# Nanobody mutations against a thioesterase hotdog domain

The target is an acyl-ACP thioesterase N-terminal hotdog domain-containing protein from Bacteroidota.

Target sequence: MQYIHTIEIKVTAEHLDHNNHVNNVQFVHWVEQAAAEHWDILKVETPYENDYWIMYDHHIQYKKQVFLGDTIIVKTYPEAPEGVKQPRKVEFYVNDQLMVDSRTLWVLCDSETNKVRRLGADWLARYGF

Starting nanobody, numbered sequentially along the chain: QVQLVESGGGLVQPGRSLRLSCAASGYSIRFRLMAWYRQAPGKQRELVASINPVGRTNYADSVKGRFTISRDNGKNTVYLQMNSLKPEDTAVYYCNVVFFDYWGQGTQVTVSS

Predicted starting complex, target first:
């Protein structure tokens, strides 16, 4: 998969809940950050540069706890589209172990009309779909 | 658990201003089309204003030029600044995530002499 986007995050005290692990809500924010960062790269010189995505659905599995001082490697990549819905994986690794596994469904919308848009076949073929 | 909590309503004289807030919890508004609706007694709920993730807004004709919707994604909050209030603006105001059935409990705005 040639379109994987990677982010490195060092866990600090502000990321923790009262039990001293990374707050589950924090992972949701990181999922959104990773998706936004990757899209900001992919959208350049496309007809979709000024469009926006809405997150339609989110399934997240908290497999192992993440702690203060851990370095998280976040990997995100799109999956094959399901009609107007664009799946995206966001995976969180510490020491090469999968700690949190997220799959989101996104819908692209025209920024002027707020109507759903479909990514064109040319764009999808460029990224292996 | 998704919650939307409206606040800032009250009783005000015509011509005055109010600012409504809609605080979301358990759910990020960053990638959502957000809206304010209102419902007066005996009437259908109507769209007042909407704001999309890139900051574009739409308004009902009856409030254009008087109301401003805004969002602060860092505070996970949507606002409705209501200026030059009129008696016909009297209603319960609701915050909503468009395309989803997530509604707050509403905040009462009453414009009366």
């Amino acid at each position: 998969m040639q379109y994987i986007h990677t982010i490195e995050i060092k866990v600090t005290a502000e990321h923790l809940d009262h039990n001293n692990h990374v707050n589950n809500v924090q992972f949701v924010h990181w999922v959104e950050q990773a998706a936004a960062e990757h899209w900001d790269i992919l959208k350049v010189e496309t007809p979709y540069e000024n469009d926006y995505w809405i997150m339609y659905d989110h399934h997240i599995q908290y497999k192992k706890q993440v702690f203060l001082g851990d370095t998280i490697i976040v990997k995100t990549y799109p999956e094959a589209p399901e009609g107007v819905k664009q799946p995206r994986k966001v995976e969180f690794y510490v020491n090469d172990q999968l700690m949190v596994d997220s799959r989101t469904l996104w819908v692209l919308c025209d920024s002027e009309t707020n109507k759903v848009r479909r990514l064109g076949a040319d764009w999808l073929a460029r990224y292996g779909f | 658990q998704v919650q939307l909590v409206e606040s800032g309503g009250g009783l005000v004289q015509p011509g005055r201003s109010l600012r409504l807030s809609c605080a979301a919890s358990g759910y990020s508004i960053r990638f959502r089309l957000m809206a304010w609706y209102r419902q007066a007694p005996g009437k259908q709920r109507e769209l007042v204003a909407s704001i999309n993730p890139v900051g574009r807004t739409n308004y009902a004709d009856s409030v254009k030029g008087r109301f401003t919707i805004s969002r602060d994604n860092g505070k996970n909050t949507v606002y409705l600044q209501m200026n030059s209030l009129k008696p016909e603006d009297t209603a319960v105001y609701y915050c909503n995530v468009v395309f989803f059935d997530y509604w707050g409990q509403g905040t009462q705005v009453t414009v009366s002499s």

All structures and binding effects described here are computed predictions, not measurements.

## The binder's three loops and the target's strands

Q: For predicted binding, is the variant with tryptophan in place of Arg56 and leucine in place of Phe100 an upgrade or a downgrade?

A: A large downgrade. In the starting binder, Arg56 in CDR2 forms a salt bridge with target Glu112, and Phe100 in CDR3 rests against target Tyr56. The variant has no reliable pose. Tryptophan cannot supply the charge pairing, but either mutation could be responsible.

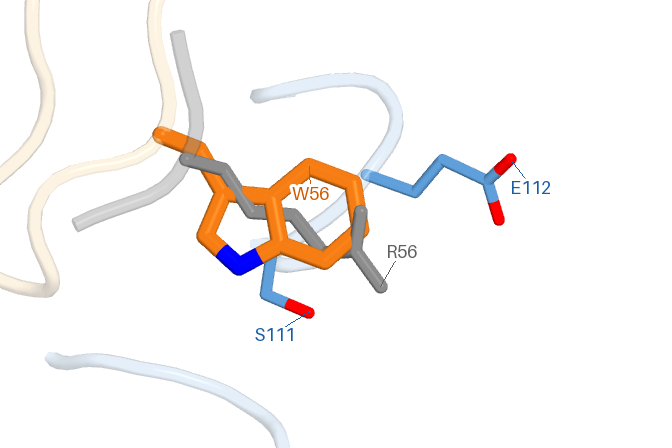
Tryptophan in place of Arg56 near target Ser111 and Glu112, with the old side chain gray, the new one orange and target residues blue. Here and below, any dashes link polar atoms that lie close in one sampled model; some don't hold up in repeat predictions, and the text doesn't count them.

Q: Lysine in place of Arg32 and aspartate in place of Gly55: keep or toss?

A: Keep; predicted binding improves, making this the best design so far. In CDR1, Lys32 retains arginine's hydrogen bond to the backbone of target Met55 but not its packing there. Asp55, like the glycine, makes no steady contact. Binder Phe100 gains packing on target Ile54, which may help.

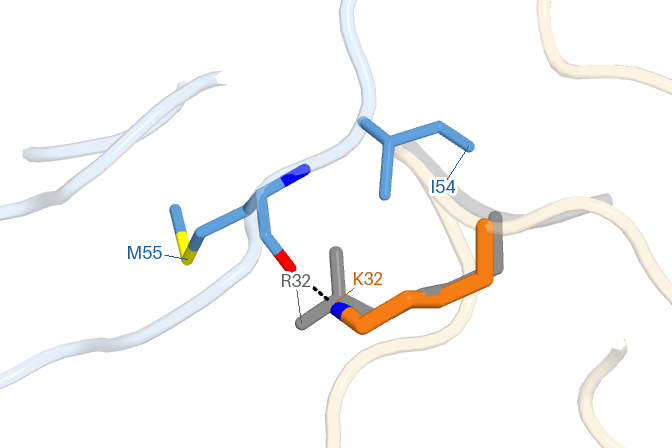
Lysine in place of Arg32, beside target Ile54 and Met55.

Q: How do leucine in place of Phe31 and histidine in place of Phe99 look for binding?

A: Poor; predicted binding deteriorates sharply, with no dependable pose. Binder Phe31 packs against target Glu32 and Trp106 and shares a backbone hydrogen bond with Met55, while Phe99 only grazes target Asn114. Leucine may fill the Phe31 site less well than a flat ring.

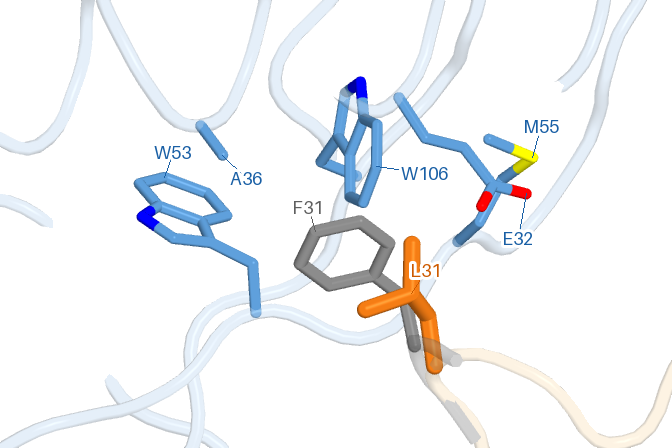
Leucine in place of Phe31, among target Glu32, Trp53, Met55 and Trp106.

Q: Do tyrosine in place of Ser28 and glycine in place of Asn52 strengthen binding?

A: No, predicted binding gets much weaker, and the placement becomes uncertain. Binder Ser28 hydrogen-bonds to Glu32 on a target helix. Binder Asn52 packs on target Tyr52 and hydrogen-bonds to Asn114 and the Ser111 backbone. Glycine has no side chain for those jobs, and tyrosine may crowd the helix.

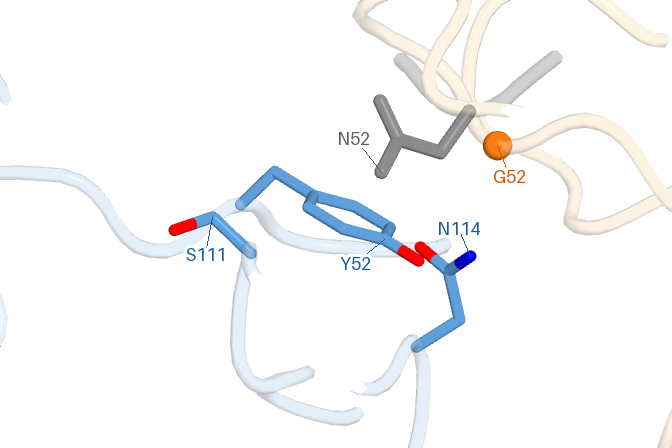
Glycine in place of Asn52, near target Tyr52, Ser111 and Asn114.

Q: How would binding shift with tyrosine in place of Lys32 and serine in place of Pro53?

A: It is predicted to weaken greatly, and no convincing pose emerges. Binder Lys32 bonds to the target's Met55 backbone, and Pro53 lies against target Tyr52 and Ile54. Serine offers less nonpolar surface and may loosen CDR2, while tyrosine may suit position 32 poorly.

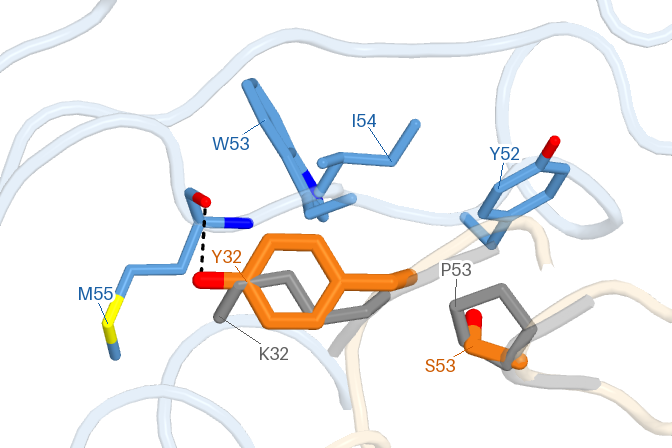
Tyrosine in place of Lys32 and serine in place of Pro53, along target Tyr52 to Met55.

Q: With aspartate in place of both Pro53 and Phe100, does the variant gain or lose affinity against the best design so far?

A: It loses a great deal of predicted affinity and cannot be placed reliably. Both original residues touch target Ile54, with Pro53 also on target Tyr52 and Phe100 on Tyr56. Burying charges against this largely nonpolar surface is probably costly.

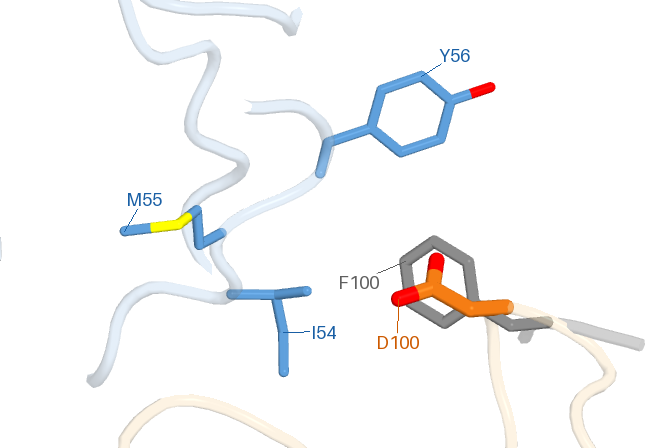
Aspartate in place of Phe100, laid onto the earlier design's pose near target Ile54, Met55 and Tyr56.

Q: Is tyrosine in place of Asn52, with valine in place of Phe100, an upgrade or a downgrade?

A: A steep predicted downgrade, without a trustworthy pose. Tyrosine is probably too long to reproduce the binder asparagine's bonds to target Ser111 and Asn114. Valine may also fall short of target Ile54 and Tyr56, which Phe100 reaches.

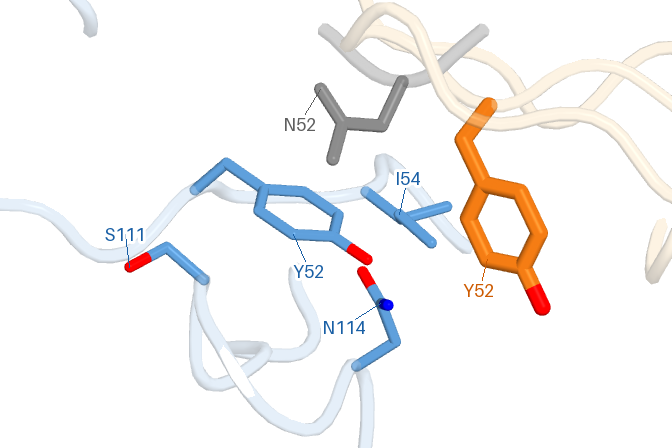
Tyrosine in place of Asn52, near target Tyr52, Ile54, Ser111 and Asn114.

## CDR1 and the surface around target Glu32 and Met55

Q: Isoleucine in place of Phe31 and arginine in place of Lys32: keep or toss?

A: Toss; predicted binding worsens severely, and the pose is unresolved. Arginine bonds to the target's Met55 backbone in the starting design, as lysine does now. Suspicion therefore falls on isoleucine, which lacks the ring that Phe31 sets against target Glu32 and Trp106.

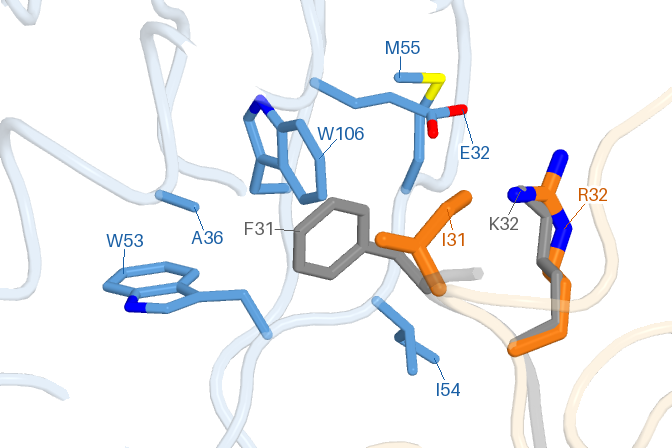
Isoleucine in place of Phe31 and arginine in place of Lys32, near target Glu32, Ile54, Met55 and Trp106.

Q: How do phenylalanine in place of Tyr27 and glutamine in place of Lys32 look for binding?

A: Promising: predicted binding improves, and this becomes the best design so far. Neither residue at binder position 27 makes steady contact. Gln32 keeps the bond to the target's Met55 backbone, so that bond needs no positive charge. Binder Phe99 gains packing on target Cys109, while Arg56 loses its Ser111 contact and Glu112 salt bridge. These mixed changes do not clearly explain the gain.

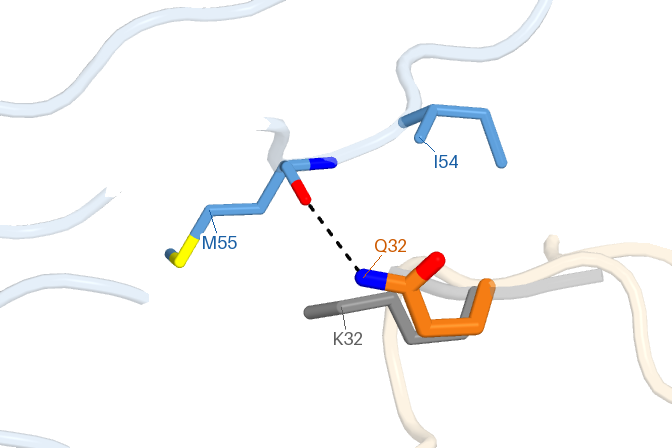
Glutamine in place of Lys32, beside target Ile54 and Met55.

Q: Do proline in place of Ser28 and glycine in place of Arg56 strengthen binding?

A: No, predicted binding gets weaker. Pro28 packs against target Val28 and Glu32 but cannot donate serine's hydrogen bond to Glu32. Gly56 gives up arginine's packing on target Glu112, and binder Arg30 loses touch with target Glu32. The new packing apparently fails to offset these losses.

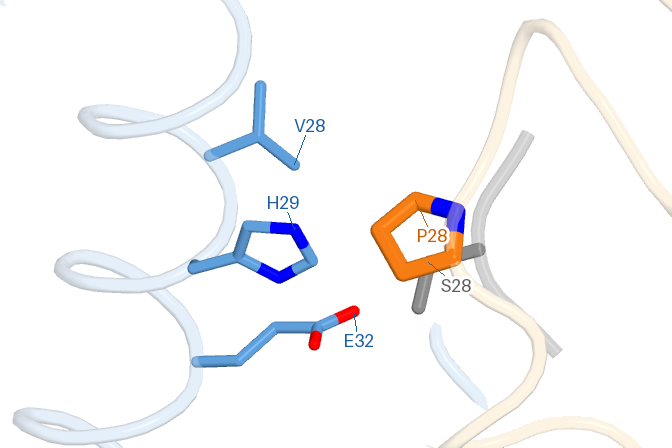
Proline in place of Ser28, near target Val28, His29 and Glu32.

## CDR2 and CDR1 from target Tyr52 to the helix

Q: How would binding shift with threonine in place of Asn52 and arginine in place of Pro53?

A: It is expected to weaken markedly, with no credible pose. Threonine may not reach asparagine's partners, target Ser111 and Asn114. Arginine puts a long, charged side chain where compact proline meets target Tyr52 and Ile54.

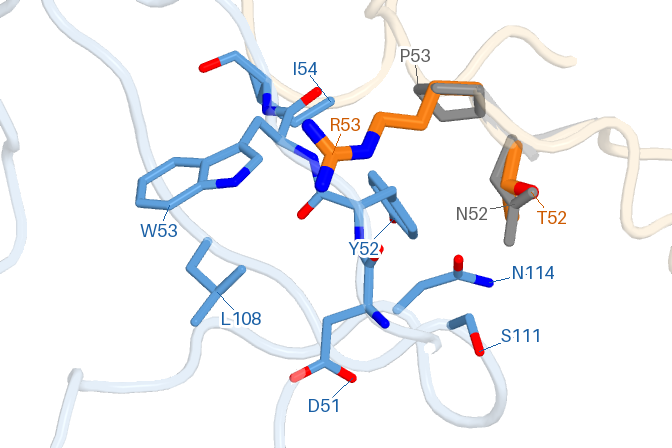
Threonine in place of Asn52 and arginine in place of Pro53, laid onto the earlier design's pose near target Tyr52, Ile54, Ser111 and Asn114.

Q: Does the variant with glycine in place of Arg30 and glutamate in place of Asn58 gain or lose affinity?

A: Neither; predicted affinity is about the same, and the mutations are not carried forward. Gly30 drops arginine's packing on target Glu32. Binder Asn58 brushes target Asn114, and glutamate merely brushes both it and Glu112. Both positions seem peripheral, unless their effects cancel.

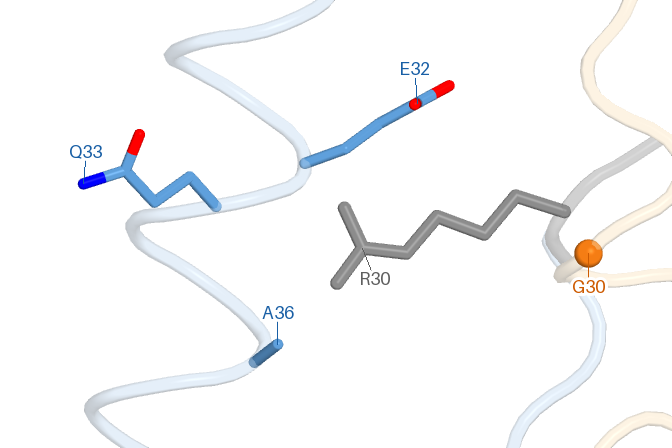
Glycine in place of Arg30, near target Glu32, Gln33 and Ala36.

Q: Is threonine in place of Ser28, with tyrosine in place of Gln32, an upgrade or a downgrade?

A: A large predicted downgrade. Thr28 keeps the hydrogen bond to target Glu32, Tyr32 keeps the one to target Met55, and each adds packing on its partner. Binder Arg56 regains target Ser111, but Arg30 loses target Glu32 and Phe99 loses Cys109. The ring may shift the binder, though the contacts alone do not explain so large a drop.

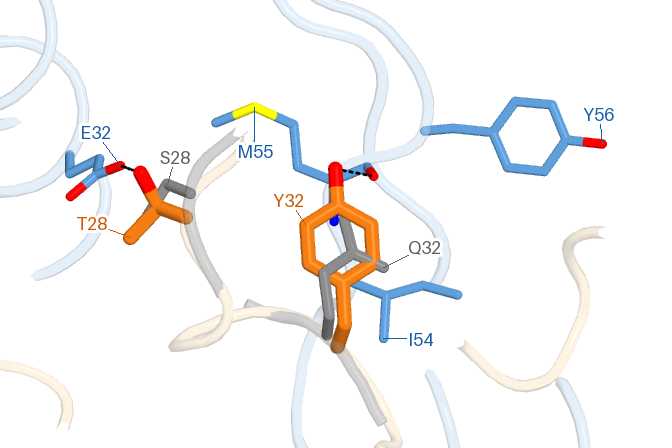
Threonine in place of Ser28 and tyrosine in place of Gln32, near target Glu32, Ile54, Met55 and Tyr56.

Q: Threonine in place of Asn52 and valine in place of Pro53: keep or toss?

A: Toss; predicted binding is far worse. Both new residues still touch target Tyr52, but Thr52 loses the hydrogen bonds to target Ser111 and Asn114, and Val53 misses target Ile54. Binder Leu33 also leaves Asn114. A new bond from binder Arg56 to the Ser111 backbone apparently cannot compensate.

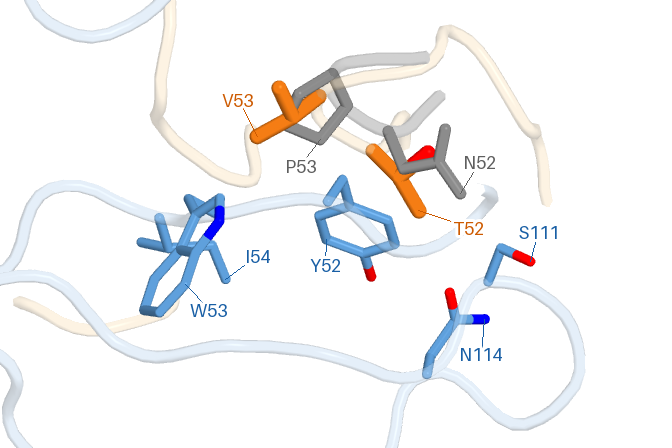
Threonine in place of Asn52 and valine in place of Pro53, near target Tyr52, Ile54, Ser111 and Asn114.

## CDR3 and CDR1 across the target face

Q: How do glycine in place of Leu33 and proline in place of Phe99 look for binding?

A: Poor; predicted binding falls steeply, and no firm pose is found. Binder Leu33 rests on target Asn114, and Phe99 on target Ile54 and Cys109. Both mutations remove nonpolar bulk and may also alter the loop backbones.

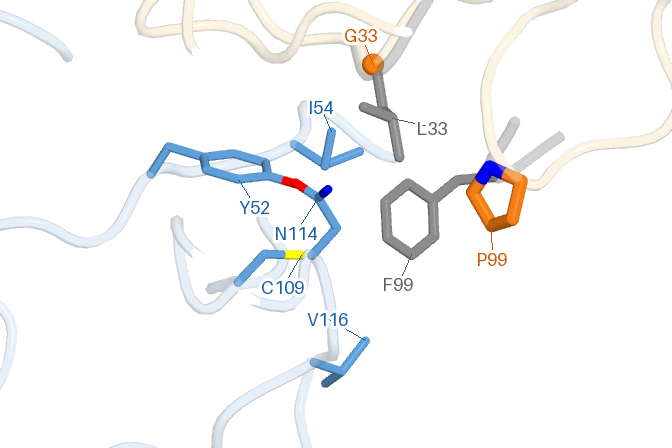
Glycine in place of Leu33 and proline in place of Phe99, laid onto the earlier design's pose near target Ile54, Cys109, Asn114 and Val116.

Q: Do threonine in place of Ser28 and leucine in place of Phe100 strengthen binding?

A: Yes, predicted binding strengthens, and both are kept. Thr28 preserves the hydrogen bond to target Glu32, while Leu100 stays on target Tyr56 but leaves Ile54. The contacts do not explain the gain. Both mutations appear earlier in much weaker variants, which points to their partners there, Tyr32 and Trp56, as the likelier problems.

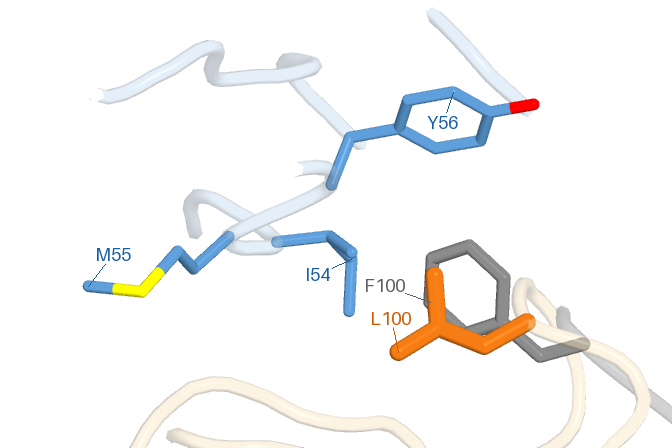
Leucine in place of Phe100, beside target Ile54, Met55 and Tyr56.

## What this target wants from a binder

The best design overall carries Phe27, Thr28, Gln32, Asp55 and Leu100. It has a confidently modelled interface and is predicted to bind far better than the start.

Final sequence: QVQLVESGGGLVQPGRSLRLSCAASGFTIRFQLMAWYRQAPGKQRELVASINPVDRTNYADSVKGRFTISRDNGKNTVYLQMNSLKPEDTAVYYCNVVFLDYWGQGTQVTVSS

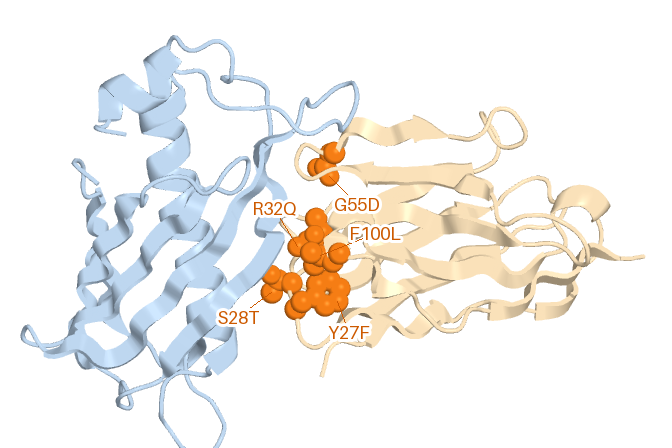
The whole final complex, with the target pale blue, the binder pale orange and side chains that differ from the start as orange spheres.

Because every variant pairs two mutations, single-position preferences are inferences. In CDR1, the predictions favor a small hydroxyl side chain at 28 for target Glu32, phenylalanine at 31 against target Glu32 and Trp106, and a flexible hydrogen-bond donor such as glutamine at 32 for the target's Met55 backbone. Leu33 adds packing on target Asn114.

In CDR2, they favor Asn52 for its bonds to target Ser111 and Asn114, with Pro53 and Val54 against target Tyr52. Arg56 touches target Glu112, though its salt bridge appears dispensable. In CDR3, they favor sizeable nonpolar side chains: Phe99 on target Ile54, Cys109 and Val116, and leucine or phenylalanine at 100 on target Tyr56.

The predictions argue against replacing binder Phe31, Asn52 or Pro53, putting tyrosine at 32 or tryptophan at 56, and setting charges against the target's nonpolar strand surface.